# Fitting a helical minibinder to a turtle V-set domain

An exposed β-sheet poses a mixed chemical problem. Small hydrophobic side chains lie among hydroxyls, amides and charges, so a binder has to cover the nonpolar surface while leaving the polar groups with partners or with access to water. Here the sheet belongs to an immunoglobulin V-set domain-containing protein from Testudinoidea, and the binder is a helical miniprotein of 85 residues.

Target sequence: MAQSQPQEWGLAMGRAMELSGILGGSVTFPLEIPAAEQFEIAAWTVNTNSLVTVTPGKPPNVVLIDKKNYHGRLRILDESYSLQITHLRMEDTGQYRADVNTDKGSVTKRFTLRVYSKSALTQQGALLYPMSPFCTSL

Starting binder: SNSSSKKQLREILRDLVKFIQNAPDEDYEELYEPLDSFIKHYMSKKIISVEELEKLKEILKKDYPDNPEAQKIIKKLEALIKANQ

The predicted pose of the binder on its target:
């Protein structure tokens, strides 16, 4: 099995891409649609609930299903159709799934998003960062 | 097989997404459940029932009786319903 294809292997086994974001910041969920495939539709869910539906267009056509929780905070990138969440909230932490159809078939892409508070890290500056035992976090 | 029907469903779904995207926010909610049902059906590759197609058609006729873009979608739904009877 080729080590140069970990994303393809992970998708076949249902692996989730791990994503991190900072409260108030932004995060992008990359779809990585192969250039040889014609994008047809992406249906996004968060924790089993419908989130947003995307169809081809310039700009992309977008229907936000979960307006209550995400109004004004979702973008679809023009060239990749990747999902971006802006103005991140702690409750955005969760399991995201894209069911993607192209002319070549369907694929499910999974993401785990964790949102961290910048203020909590600063307030708890004595707590160790996971990255360094000697680093004083601010 | 369902190759022709799937192509027709894809076209209806594209038109519906564009229509809902341009609709006033209050109308948006009335179409959420039918759109979500269409999306789930399309993604699961299950045959969409005539009943589901009729439900969407009746919502469009009721809520958008004089809207030209809704009428285009209604015509495509009617054609698909006829093809699947």
């Amino acid at each position: 099995m080729a080590q140069s294809q970990p994303q393809e292997w992970g998708l076949a086994m249902g692996r989730a891409m791990e994503l991190s974001g900072i409260l108030g910041g932004s995060v992008t969920f990359p779809l990585e649609i192969p250039a040889a495939e014609q994008f047809e539709i992406a249906a996004w869910t968060v924790n089993t609930n419908s989130l947003v539906t995307v169809t081809p267009g310039k700009p992309p056509n977008v229907v936000l299903i979960d307006k209550k929780n995400y109004h004004g905070r979702l973008r679809i990138l023009d060239e990749s159709y990747s999902l971006q969440i802006t103005h991140l909230r702690m409750e955005d932490t969760g399991q995201y799934r894209a069911d993607v159809n192209t002319d070549k078939g369907s694929v499910t892409k999974r993401f785990t998003l964790r949102v961290y508070s910048k203020s909590a890290l600063t307030q708890q500056g004595a707590l160790l960062y996971p990255m360094s035992p000697f680093c004083t976090s601010l | 097989s369902n190759s022709s029907s799937k192509k027709q469903l894809r076209e209806i779904l594209r038109d519906l997404v564009k229509f809902i995207q341009n609709a006033p926010d209050e109308d948006y909610e009335e179409l959420y459940e039918p759109l979500d049902s269409f999306i789930k059906h399309y993604m699961s590759k299950k045959i969409i029932s005539v009943e589901e197609l009729e439900k969407l058609k009746e919502i469009l006729k009721k809520d958008y009786p004089d809207n030209p873009e809704a009428q285009k979608i209604i015509k495509k739904l009617e054609a698909l319903i006829k093809a699947n009877q």

Every structure and outcome here is computed, and none rests on a binding measurement.

At the start, binder helix 1 lies across target E40, I41, T55 and N61 to V63. Helix 2 reaches from target I65 and K67, past S50 and T53, to the strand carrying D99 to N101. Each design is made from the baseline, meaning the best design so far, and is compared with it.

## 1. V17F, Y28V and K40L

Binder V17, in helix 1, rests against target T55, N61 and V63. In helix 2, Y28 only grazes target K67, and K40 has no regular partner. Together the mutations come out far behind in the prediction, and the starting design stays the baseline.

No reliable bound arrangement emerges. Phenylalanine may be too large for the space that valine fills, but its effect cannot be separated from the other changes.

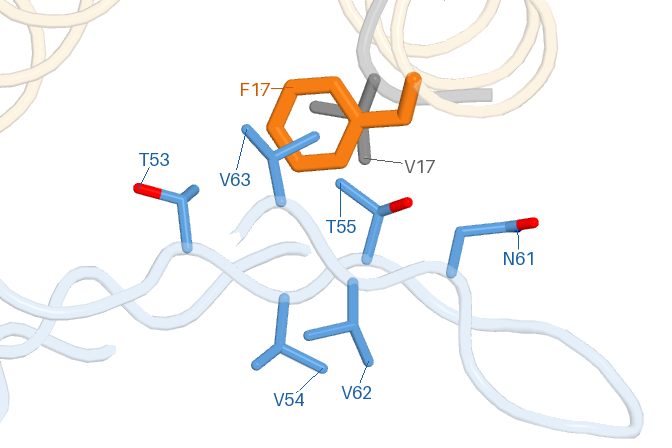
V17F with target T53 to T55 and N61 to V63; close-ups show the old side chain in gray, the new one in orange and target residues in blue. The close-ups each come from a single predicted structure, whose polar contacts are dashed; the text follows the consensus of the predictions, so the two can differ.

## 2. K40F

Binder K40, which makes no lasting contact with the target, becomes an aromatic residue. The prediction is essentially unchanged, and the mutation is not kept.

F40 finds no partner either, and binder Y32 loses its hydrogen bond to the backbone of target L64. A hydrophobic ring presumably offers little without a surface to cover.

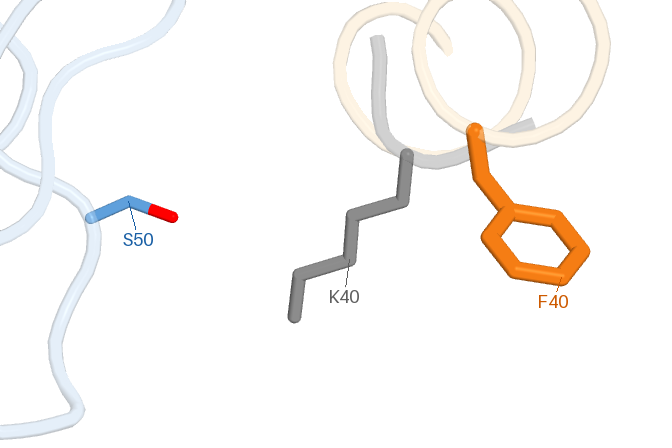
Binder K40F beside target S50.

## 3. Y28Q

Glutamine replaces the helix 2 tyrosine that brushes target K67. This mutation is expected to help, and the design becomes the baseline.

Q28 hydrogen-bonds to K67, plausibly because a flexible amide can present its oxygen to the lysine more easily than a rigid phenol can. Elsewhere, binder D36 settles against target I65, and binder K40 and K46 form hydrogen bonds to target S50 and S106, respectively. Binder L35 loses contact with target V63, as does Y42 its packing with target I41 and N101, so the gain may reflect a wider adjustment.

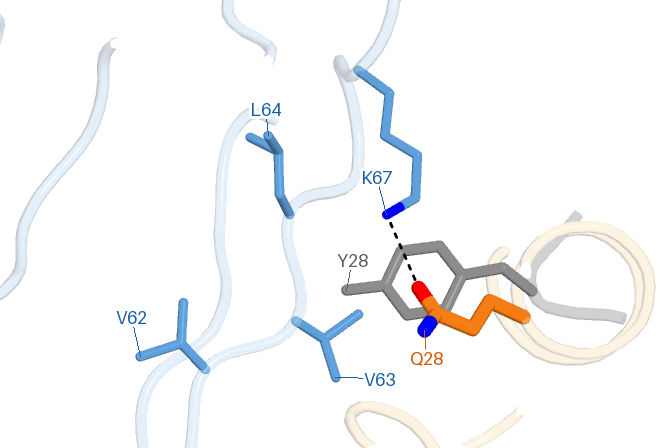
Binder Y28Q with target V62, V63, L64 and K67.

## 4. R14F

In the baseline, binder R14 of helix 1 makes only glancing contact with target T55, P56 and N61. With phenylalanine there, the design comes out behind in the prediction, so arginine stays.

F14 lies against target P56, a common pairing for an aromatic ring, and that contact does not explain the setback. Losing a well-solvated positive charge in the neighborhood of target E40 is one possible cost.

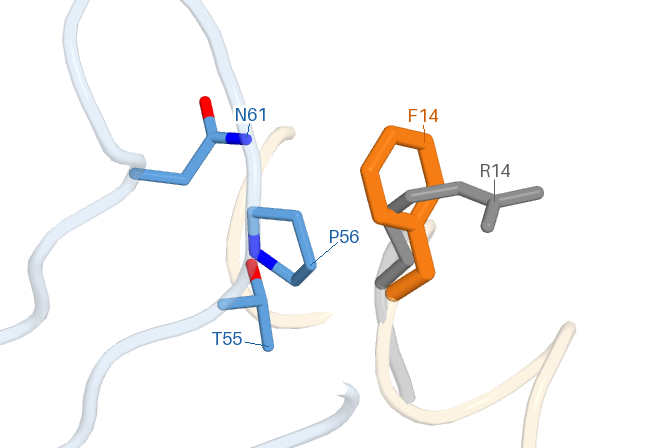
Binder R14F near target T55, P56 and N61.

## 5. Q21E, Q28M and Y42Q

Binder Q21, in helix 1, hydrogen-bonds to target N61 and to the backbone of V62. In helix 2, Q28 bonds to target K67, and Y42 lightly touches target N101. The combination is expected to hurt badly and is dropped.

The binder has no dependable placement in the model. Glutamate lacks the hydrogen-bond donor of glutamine, and methionine is a poor acceptor for lysine. Either could matter, as could the loss of the tyrosine ring.

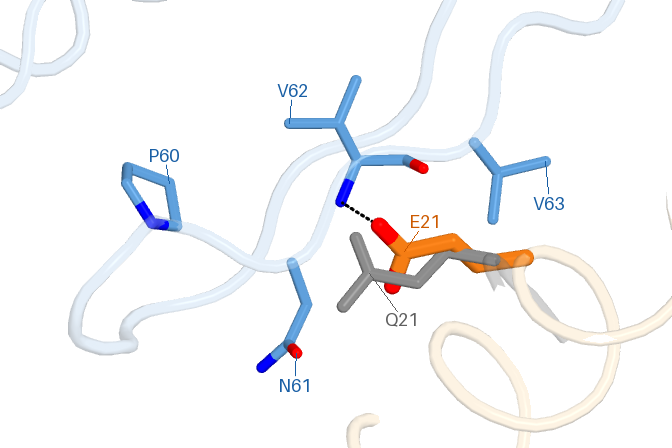
Binder Q21E alongside target P60, N61, V62 and V63.

## 6. D36S

Binder D36, in the middle of helix 2, hydrogen-bonds to target S50 and leans on I65. Shortening it to serine puts the design far behind in the prediction, and the baseline holds.

S36 hardly reaches either residue. Binder K40 also loses its bond to S50, and a new bond from binder K46 to target N101 does not compensate. The likely lesson is that this spot needs the reach and acceptor strength of a carboxylate, which a small hydroxyl cannot supply.

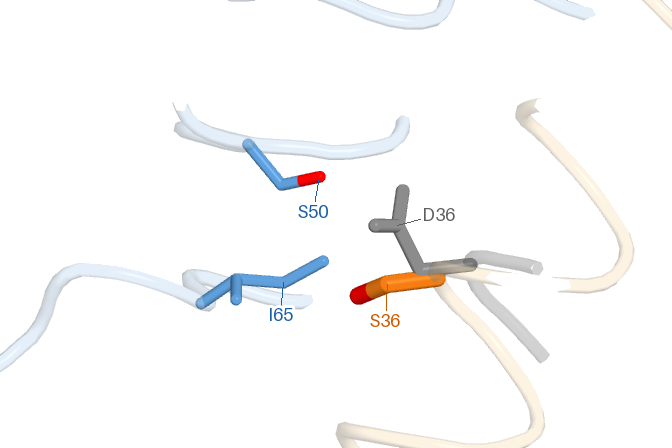
Binder D36S with target S50 and I65.

## 7. I20W

Binder I20, in helix 1, sits on target V63. Enlarging it to tryptophan is expected to hurt, and isoleucine is retained.

W20 still covers V63, but its neighbors change. Binder Q21 loses its hydrogen bond to target N61, and binder Y32 loses both its contact with V63 and its bond to the target L64 backbone. In return, Q21 packs against target V62 and binder Y42 bonds to target E40. The bulky indole seems to disturb the fit along this strand.

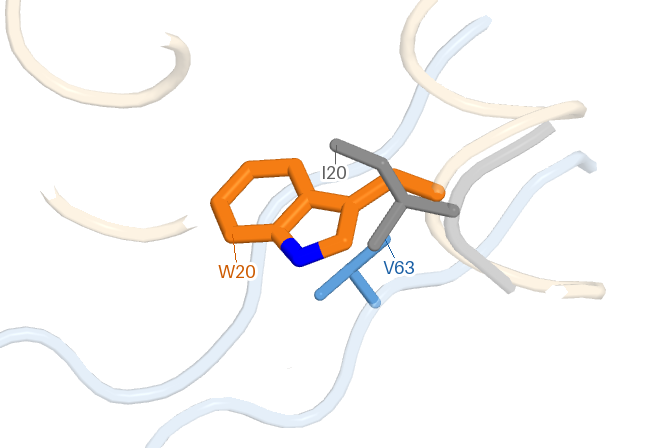
Binder I20W over target V63.

## 8. L13Q, D36K and K46N

Binder L13, in helix 1, meets target I41. D36 engages target S50 and I65, and the binder loop residue K46 bonds to target S106. In the prediction this design falls far behind, and none of its mutations is kept.

The modelled complex is too uncertain for its contacts to be read. Charge reversal at position 36 is a reasonable suspect given design 6, although placing a polar glutamine against I41 may also contribute.

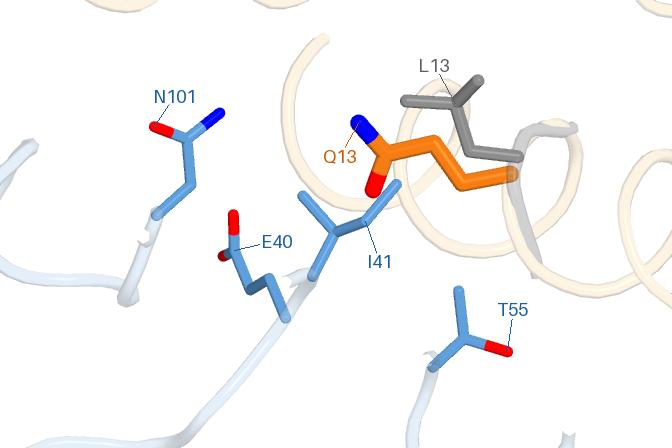
Binder L13Q among target E40, I41, T55 and N101.

## 9. R14Y and Y32Q

Binder R14 skims target T55, P56 and N61. Binder Y32, in helix 2, spreads over target V63, L64, I65 and K67 and bonds to the L64 backbone. The pair comes out about level with the baseline, which stays in place.

Y14 lies against target P56, while Q32 touches I65 and hydrogen-bonds to its backbone. Position 32 apparently can do without a ring, though opposing effects of the two mutations could be cancelling.

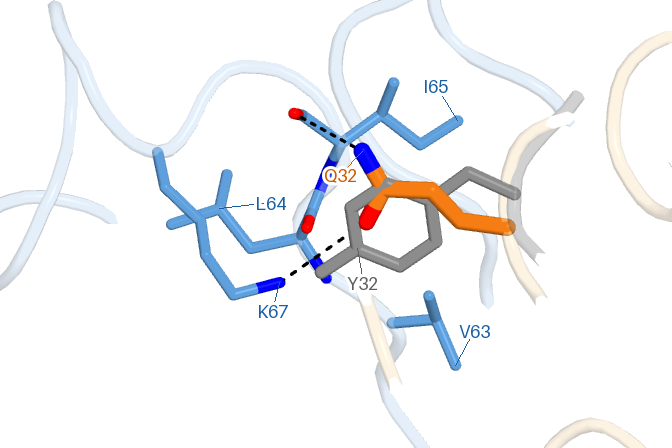
Binder Y32Q with target V63, L64, I65 and K67.

## 10. K40R and M43F

Both positions are in helix 2. Binder K40 bonds to target S50, and binder M43 lies across target I41, D99, V100 and N101. The design comes out far ahead in the prediction, and both mutations enter the baseline.

F43 keeps the partners of methionine and adds target S106, whereas R40 has no persistent contact. Binder L35 returns to target V63, and binder Y42 meets I41 and bonds to N101. Binder Y32, D36 and K46 give up their contacts with target K67, I65 and S106, respectively. A flat, rigid ring plausibly covers this stretch of sheet better than a flexible thioether, but neither mutation is tested alone, so the credit belongs to the pair.

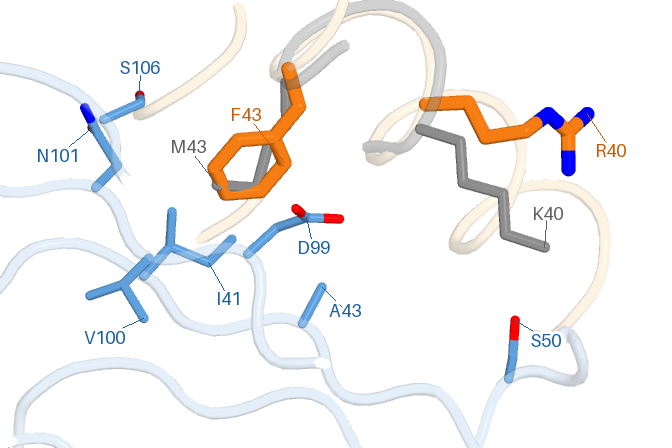
Binder M43F and K40R with target I41, A43, S50, D99 to N101 and S106.

## 11. R14K, Y32L and K45G

Binder R14 now just reaches target E40 and T55. Y32 contacts target V63 and I65 and bonds to the L64 backbone, while K45 sits in a binder loop with no steady partner. These mutations are expected to help, and all are carried forward.

K14 forms a salt bridge with target E40 and packs against E40 and T55. L32 retains only I65, and G45 stays clear of the target. Binder Q28 gains packing with target K67 and binder F43 with target A43, although a salt bridge between binder D25 and K67 disappears. Better charge pairing, a compact hydrophobe on I65 or a more relaxed loop could each account for the gain.

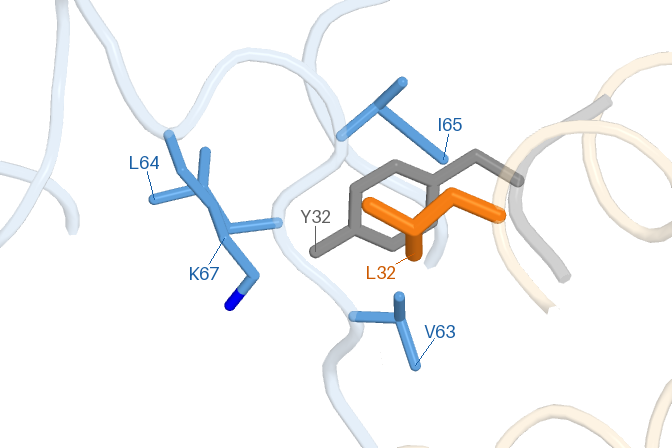
Binder Y32L next to target V63, L64, I65 and K67.

## 12. S5Q, Q21S and I39V

Binder S5, early in helix 1, has no regular target contact. Q21 bonds to target N61 and the V62 backbone, and I39 in helix 2 rests on target T53. The prediction shows no real difference, so the baseline is unchanged.

Q5 remains unengaged, S21 touches N61 and V62 without hydrogen bonds, and V39 only brushes target A43 and T53. Binder K14 and V17 lose their packing with target T55 and V63, respectively, while binder D25 regains its salt bridge to target K67. Either that bridge offsets the losses, or the Q21 bonds matter less than they appear to.

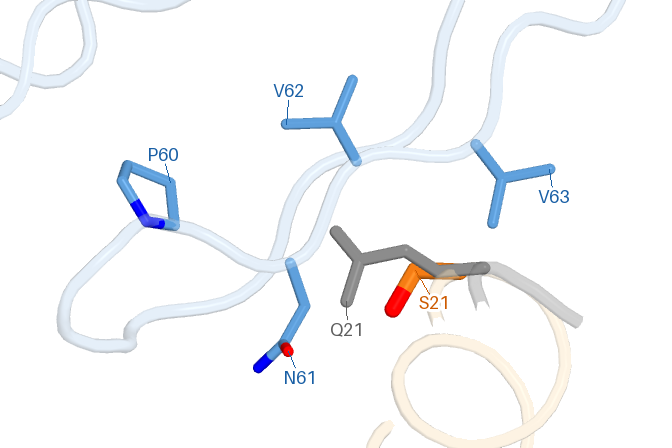
Binder Q21S beside target P60, N61, V62 and V63.

## 13. R10Y and I20Y

In helix 1, binder R10 lies against target E40 and I41, and I20 covers target V63. With tyrosine at both positions the design comes out behind in the prediction and is set aside.

Each ring keeps the old contacts and adds a hydrogen bond, Y10 to the E40 backbone and Y20 to target K67. Binder D36 also regains target I65. However, binder K14 loses its salt bridge and its packing with E40 and T55. As in design 7, added bulk may unsettle neighboring contacts, though either tyrosine could be responsible.

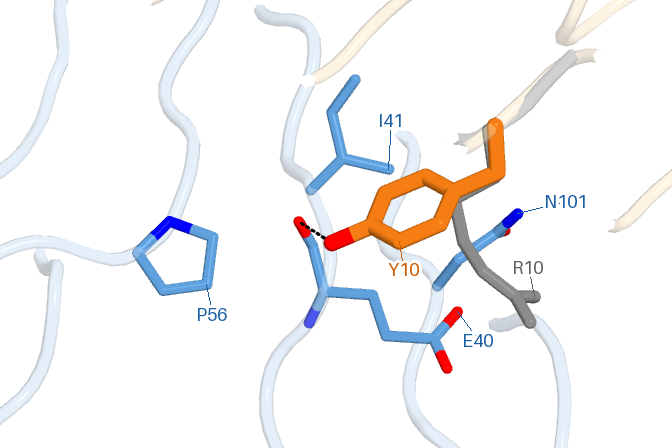
Binder R10Y with target E40, I41, P56 and N101.

## 14. L13I, K18E and L35R

Binder L13 and K18, in helix 1, touch target I41 and N61, respectively, and L35 in helix 2 meets target V63. This set is expected to hurt severely, and the baseline stands.

The prediction settles on no trustworthy complex. Forcing a charged arginine against V63 looks the most costly change, but the branching of I13 and the charge reversal at position 18 cannot be excluded.

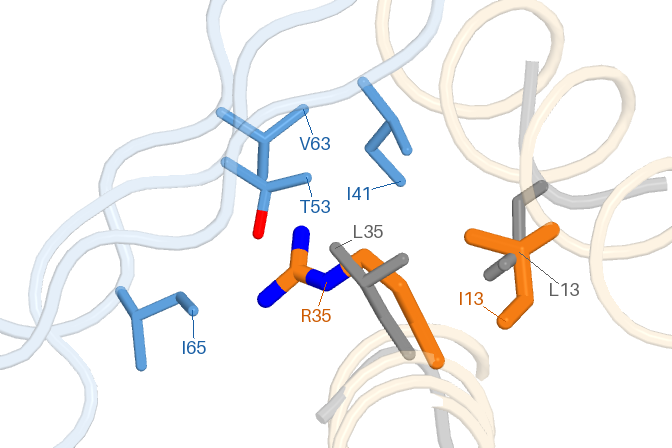
Binder L35R and L13I with target I41, T53, V63 and I65.

## 15. F43R

Binder F43 covers target I41, A43, D99, V100, N101 and S106. Arginine in its place leaves the design far behind in the prediction, so phenylalanine remains.

R43 packs only against target T45 and D99, and it comes close to the like charge of target R97. Binder Q28 loses its packing with target K67. Gains elsewhere, including a salt bridge from binder R10 to target E40, fall short. Although D99 might seem to invite a cation, lost coverage and repulsion from R97 probably dominate.

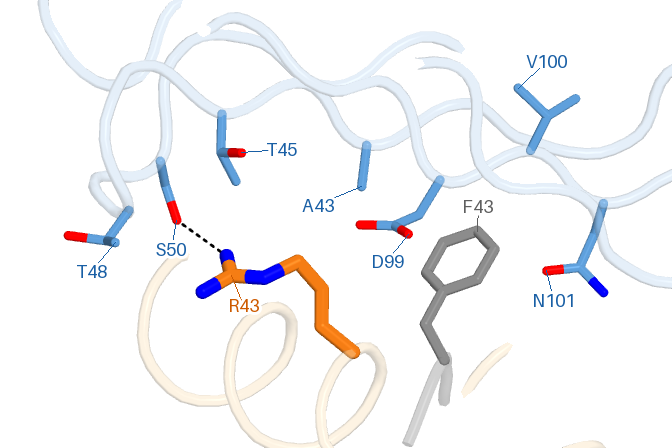
Binder F43R amid target A43, T45, T48, S50 and D99 to N101.

## 16. E52D and K62R

Binder E52 and K62 belong to helix 3, and neither has a stable contact with the target. The mutations are expected neither to help nor to hurt, and they are not adopted.

D52 and R62 are equally uninvolved, as seems reasonable for charge-preserving changes outside the interface.

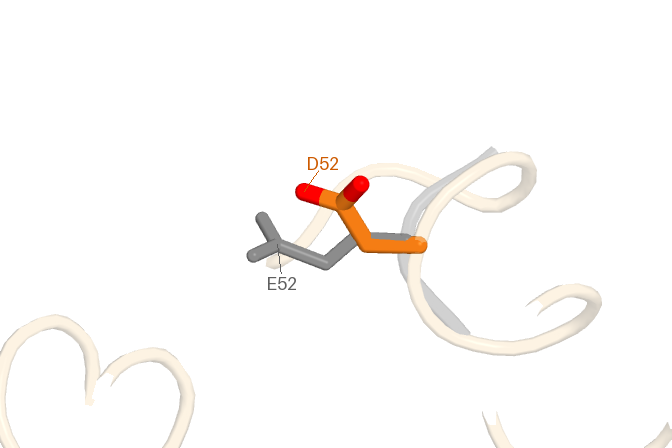
Binder E52D, with no target residue near enough to draw.

## The resulting binder

Design 11 is the best overall and comes out far ahead of the start in the prediction, with a confidently modelled interface. It carries R14K, Y28Q, Y32L, K40R, M43F and K45G.

Final binder: SNSSSKKQLREILKDLVKFIQNAPDEDQEELLEPLDSFIRHYFSGKIISVEELEKLKEILKKDYPDNPEAQKIIKKLEALIKANQ

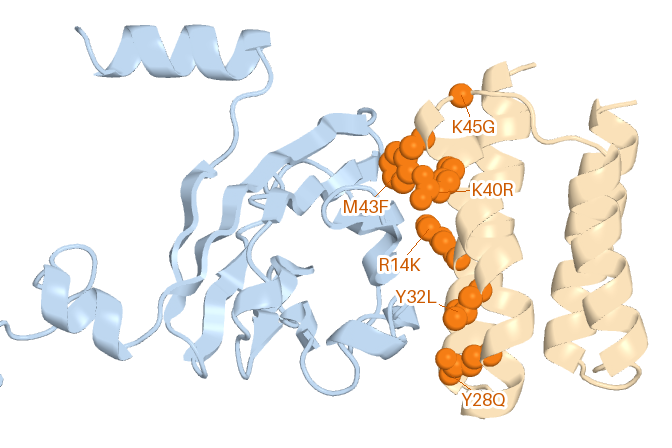
The final complex, with the target in pale blue, the binder in pale orange and side chains that differ from the start as orange spheres.

## What this target wants

The predictions favor two helices that lay hydrophobic side chains across the sheet. Binder position 43 suits a broad, uncharged residue such as phenylalanine over target I41, A43 and D99 to N101, with binder Y42 alongside. Elsewhere the favored design uses aliphatic residues of modest size: L13 on target I41, V17, I20 and L35 around target V63, L32 on target I65, and I39 on target T53.

Among polar contacts, single mutations give the clearest support to aspartate at binder position 36, facing target S50, and glutamine at 28, facing target K67. Lysine at 14 pairs with target E40, and arginine at 40 bonds to S50 in the final model, though both arrive with other changes. Binder Q21 bonds to target N61 and V62 but appears replaceable in at least one combination.

The predictions disfavor large aromatics at binder position 20, phenylalanine at 14, a shortened side chain at 36 and arginine at 43. Combinations that put polar or charged residues against target I41 or V63 also fare poorly, while conservative changes on helix 3 offer no predicted gain.